Minibinder variants against a Catellatospora anti-sigma factor antagonist

The target is an anti-sigma factor antagonist from Catellatospora, or possibly one domain of it.

Target sequence: MAVADDRVTHTTVVHGDVCRVELVGDIDMAVTEDLAGWLTTAIDTTGCRLLELDLSQTLFLDSTGITALLRVRQYADGRGVGFKCVDPAPFVRRIFDVTGVTPYLT

Starting binder: SREREELKKLLREWFESGDLENEELQERIIDFAERNGFPEKELLKSALDVLDEMVEEEGIDHEREKEIMREVFKLAQRLQEIEEENRRNQ

The predicted pose of the binder on its target:
Amino acid sequence: MAVADDRVTHTTVVHGDVCRVELVGDIDMAVTEDLAGWLTTAIDTTGCRLLELDLSQTLFLDSTGITALLRVRQYADGRGVGFKCVDPAPFVRRIFDVTGVTPYLT
Amino acid sequence: SREREELKKLLREWFESGDLENEELQERIIDFAERNGFPEKELLKSALDVLDEMVEEEGIDHEREKEIMREVFKLAQRLQEIEEENRRNQ
């Protein structure tokens, strides 16, 4: 299922116990609250044991995006759901590394 | 561009100053970025380019990179807030 946005779109696909949310577009302050909402809604509605956020089509992420992803991780932990960011593009991977969040989000 | 290279020079001066809390250097960077229309994204990309150069040239370690980027993110956040306020006042 895809939701059109002027900056970011997302598609949710469920395979067994894994819910994979695929993003297209960059994560900045303008989309951060929507992103957190999409991910927490997926946790609440799909019954998954692992939520994967596919970042292969996301070329930029700022500090507000980092904070939002960490909040989603906490939300998932509270419900016994695993959360991982998968396939981050090189720039996003560099951001994760220099901010020290790689072990928490991947 | 010539302006992007000047931004990188300012960032490098700040990173090498030994005092990342130096308000004068921070304000020079913010003022330059604002006057030249550099958004938060370009500030972050330029900072990472400078860090990559410093790692290659000087061998700064990962803990120093994290310390620098923590301060860069604070400055980038200030720039984004200024840009948002300017947009609202239009």

None of these binders has been made or assayed, so all structures and effects on binding are predictions.

E65→D comes out behind the starting design in the prediction. E65, on binder helix 4, forms a salt bridge with target R94. Aspartate keeps the charge but is one methylene shorter and may not reach, though the variant yields no reliable pose to check.

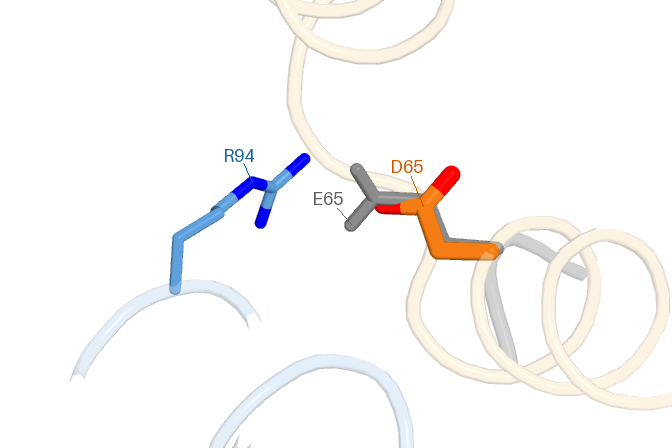
E65→D near target R94, with the old side chain gray, the new one orange and the target blue. In every panel, a dashed line is a polar contact in that particular model; the text follows the consensus of the predictions, so the two can differ.

M69→F/F73→V is predicted to destabilize the complex. In the baseline, these helix 4 residues cover a largely nonpolar patch: M69 rests on target V98, and F73 on target D62, S63, I95 and T99. Valine would cover less, but the variant's placement is uncertain and neither mutation can be blamed alone.

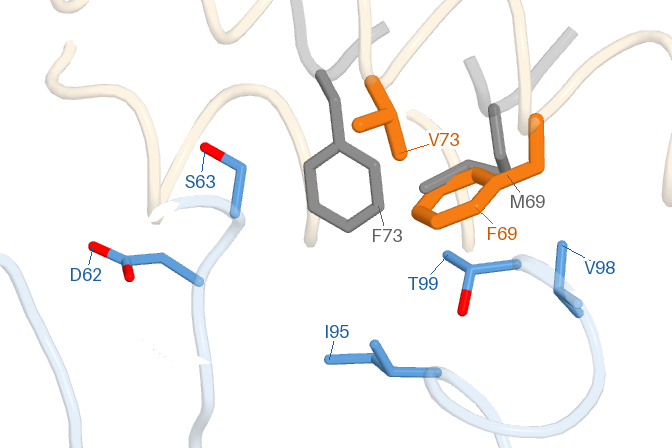
M69→F/F73→V with target D62, S63, I95, V98 and T99.

K41→E falls behind in the prediction. K41, on binder helix 3, pairs with target D26 and lies against target F60. No convincing pose emerges, and a likely reason is that the charge reversal turns attraction to D26 into repulsion.

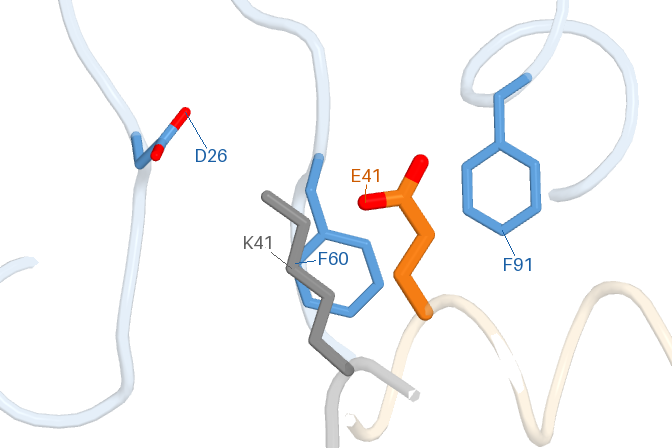
K41→E with target D26, F60 and F91.

K66→R leaves predicted stability about the same. The helix 4 lysine only grazes target D97, V98 and G100, and arginine grazes just V98. Elsewhere, binder H62 loses its hydrogen bond to the target D97 backbone, and binder E40 approaches the like-charged target D28. The baseline keeps K66.

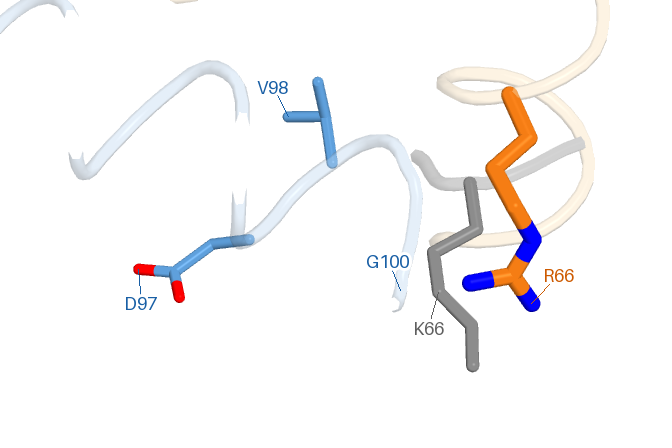
K66→R with target D97, V98 and G100.

With M69→Y, the model predicts a less stable complex. A flexible side chain lying on target V98 becomes a rigid ring with a polar hydroxyl. The pose is too uncertain to show what goes amiss.

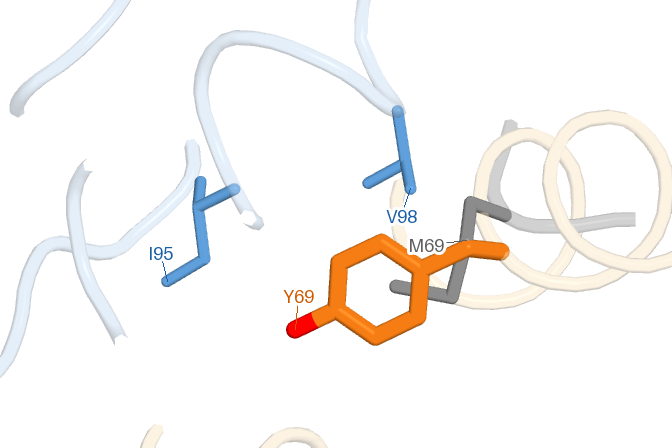
M69→Y with target I95 and V98.

K66→P comes out level in the prediction and is not kept. Proline retains only a glancing contact with target V98, and binder H62 again loses its hydrogen bond. Since even a residue that usually disrupts helices is tolerated, the lysine seems to contribute little here.

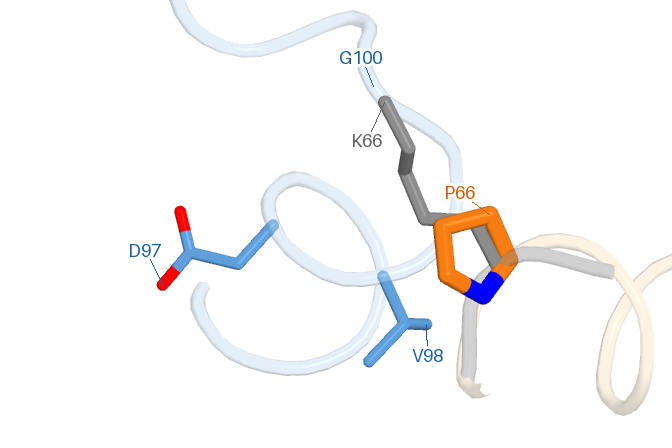
K66→P with target D97, V98 and G100.

Q80→S makes no appreciable difference to the prediction, so Q80 stays. This helix 4 glutamine rests on target M29, which the shorter serine hardly reaches. Binder E40 gains a hydrogen bond to target S63 while binder H62 loses its own, and these shifts may offset one another.

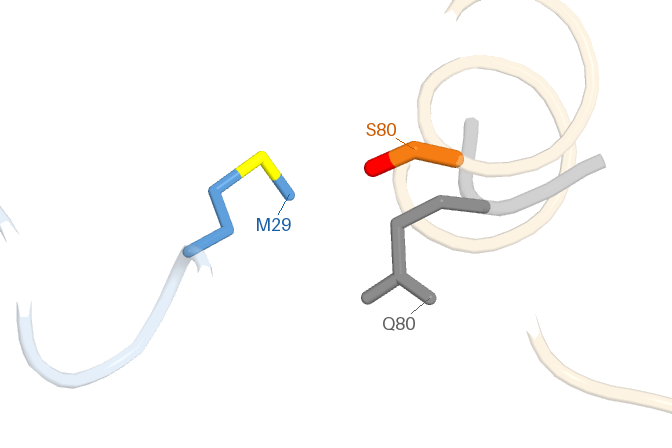
Q80→S with target M29.

H62→L is predicted to stabilize the complex and becomes the baseline. On helix 4, the histidine's hydrogen bond to the target D97 backbone gives way to light leucine contacts with target D97 and V98. Leucine favors helices and may suit the nonpolar V98, but such sparse contacts do not really explain the gain.

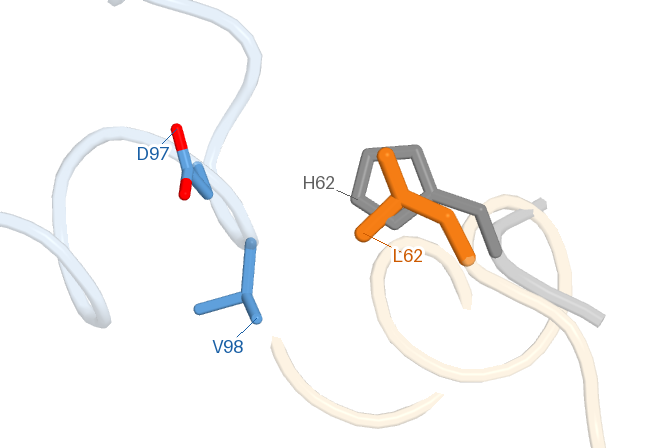
H62→L with target D97 and V98.

M69→W, made on the L62 baseline, comes out far behind in the prediction. The methionine on target V98 becomes a much bulkier indole, and the model cannot settle on a binding pose. The cause remains unclear.

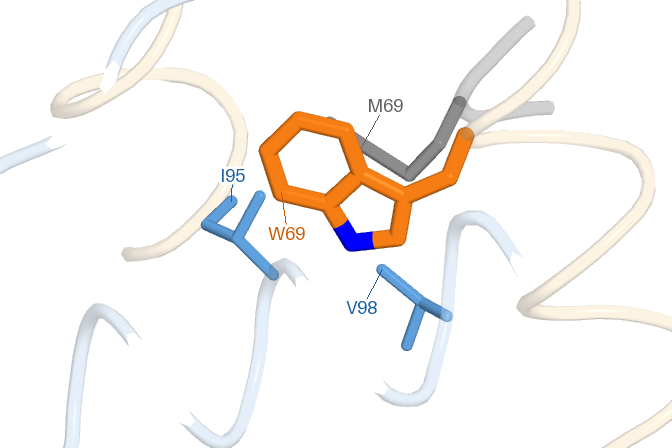
M69→W with target I95 and V98.

E65→Q is predicted to destabilize the complex sharply. Glutamine has the length of glutamate but lacks the charge for a salt bridge to target R94. This baseline may depend on that pairing, although there is no dependable pose to confirm it.

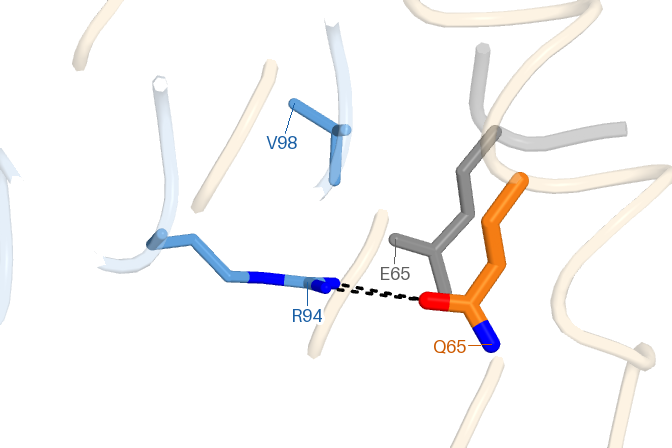
E65→Q with target R94 and V98.

E40→K/Q77→D comes out ahead in the prediction, and both mutations join the baseline. E40, on binder helix 3, sits against target D62, placing two negative charges together. Lysine keeps the contact and forms a salt bridge instead. Position 77, on helix 4, only brushes target S63 before and after. The charge reversal is the likelier source of the gain, but neither mutation is tried alone.

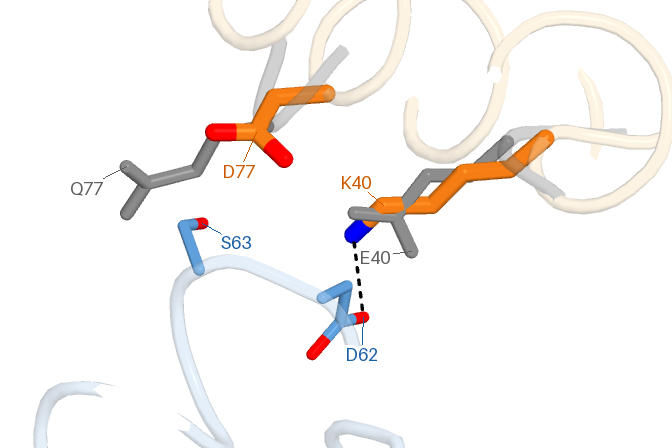
E40→K/Q77→D with target D62 and S63.

For F73→E, the prediction is a large loss of stability. The phenylalanine ring spans target D62, S63, I95 and T99, whereas glutamate makes only faint contact with S63 and T99. Losing that nonpolar cover, and bringing an acid toward D62, probably accounts for the drop.

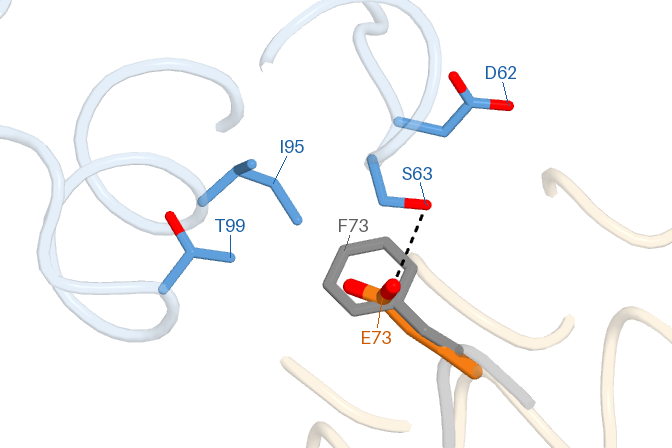
F73→E with target D62, S63, I95 and T99.

M69→W, now on the baseline carrying K40 and D77, is predicted to stabilize the complex and is adopted. Methionine lies on target V98 alone, while tryptophan covers both I95 and V98. Binder F73 gives up its contact with I95, and binder L48 gains one with target R94. The same mutation fared much worse before E40→K/Q77→D, so that pair may anchor the binder well enough for the larger ring to be useful.

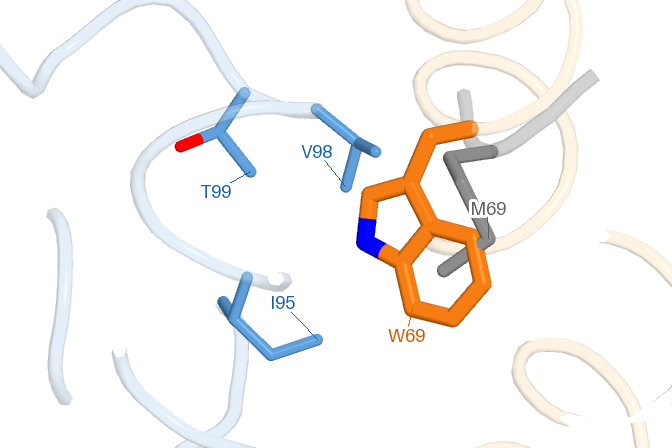
M69→W with target I95, V98 and T99.

L62→F drops far behind in the prediction. Leucine sits at the fringe of the interface, just brushing target D97 and V98. The phenyl ring may fit poorly there, but with no trustworthy pose the contacts cannot explain so large an effect.

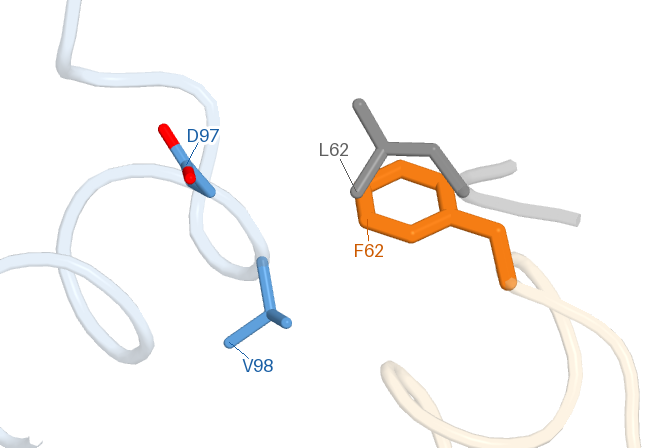
L62→F with target D97 and V98.

L44→F/L51→F is predicted to destabilize the complex greatly. Both leucines are on binder helix 3, with L44 against target F60 and D62, and L51 in marginal contact with target R94 and V98. Two larger rings could crowd the interface, though the pose is unresolved and their effects cannot be separated.

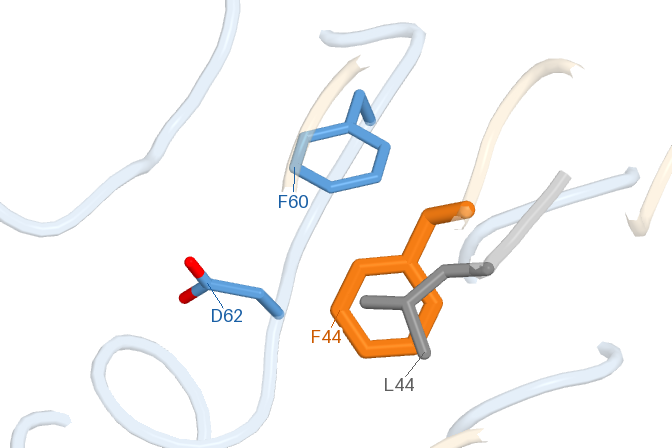
L44→F with target F60 and D62.

E65→Q, repeated with K40, W69 and D77 in place, comes out ahead in the prediction and enters the baseline. Glutamate here has a salt bridge to target R94 and a contact with target V98, and glutamine exchanges both for a hydrogen bond to R94. The contacts alone do not explain the gain. Perhaps, with the interface reinforced, the charge is dispensable and a neutral amide is easier to bury.

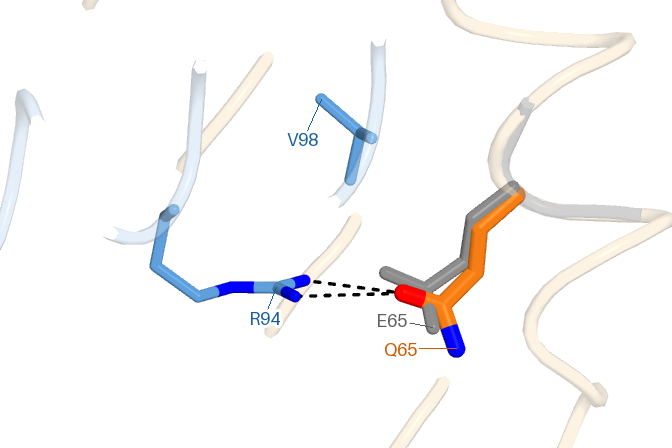
E65→Q with target R94 and V98.

Q80→E comes out a long way behind in the prediction. Glutamine's contact with target M29 is lost, and the new carboxylate lies near target D62. Serine also loosened the M29 contact, on an earlier baseline, without a penalty, so charge repulsion is the more plausible cause.

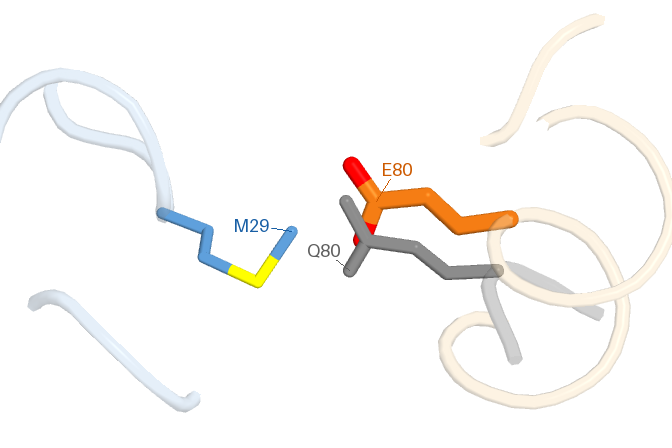
Q80→E with target M29.

K41→R leaves the prediction essentially unchanged, and K41 is retained. Like lysine, arginine forms a salt bridge with target D26 and rests on target F60. Taken with the glutamate result, this suggests that positive charge matters more than which residue supplies it.

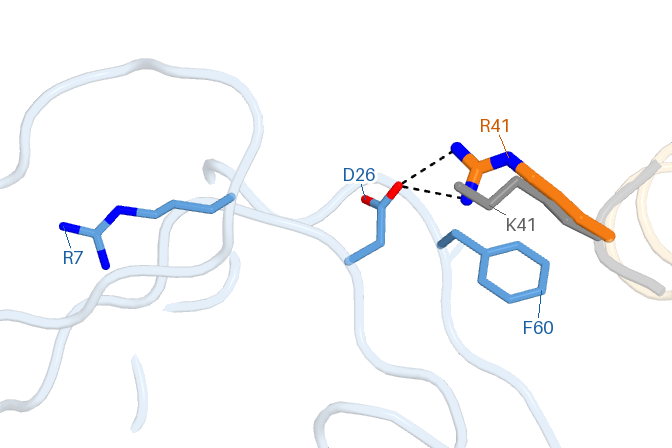
K41→R with target R7, D26 and F60.

The best design carries E40→K/H62→L/E65→Q/M69→W/Q77→D. It comes out far ahead of the starting binder in the prediction, and its interface is modelled with confidence.

Final binder: SREREELKKLLREWFESGDLENEELQERIIDFAERNGFPKKELLKSALDVLDEMVEEEGIDLERQKEIWREVFKLADRLQEIEEENRRNQ

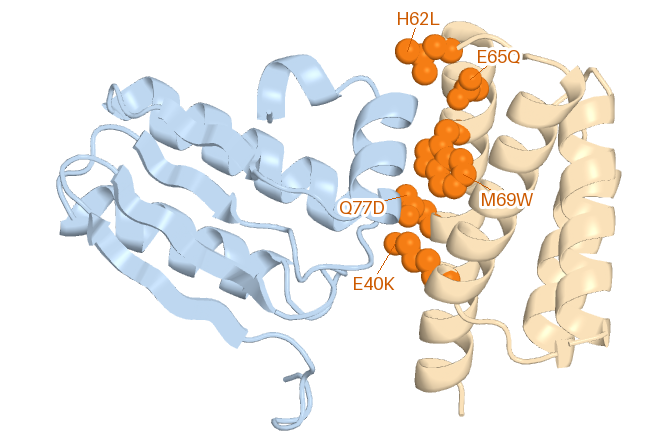
The final complex, with the target pale blue, the binder pale orange and the side chains that differ from the start as orange spheres.

The predictions favor a binder that meets the target's acidic loop residues with positive charge from helix 3: lysine at 40 for target D62, and lysine or arginine at 41 for target D26. Along the same helix, L44 rests on target F60 and D62, K45 on target F91, and L48 on target F91 and R94, while binder D52 forms a salt bridge with R94.

On helix 4, they favor broad nonpolar cover, with F73 over target D62, S63 and T99, and W69 over target I95 and V98. Position 65 seems to need a polar side chain long enough to reach target R94. Tryptophan at 69 and glutamine at 65 help only on later baselines that include K40 and D77, so neither is a safe mutation in isolation. Binder position 62 does best with leucine, and position 80 accepts neutral glutamine or serine. In the final model, binder D77 hydrogen-bonds to target S63, and binder K66 lies on target V98 and G100, though position 66 tolerated substitution early on.

The predictions argue against glutamate at binder positions 41, 73 and 80, all near target aspartates, although D77 shows that acids are not excluded everywhere. They also disfavor aspartate at 65, tyrosine at 69 and the M69→F/F73→V pair, each tried only on the starting design, along with phenylalanine at 62 or at 44 and 51 together.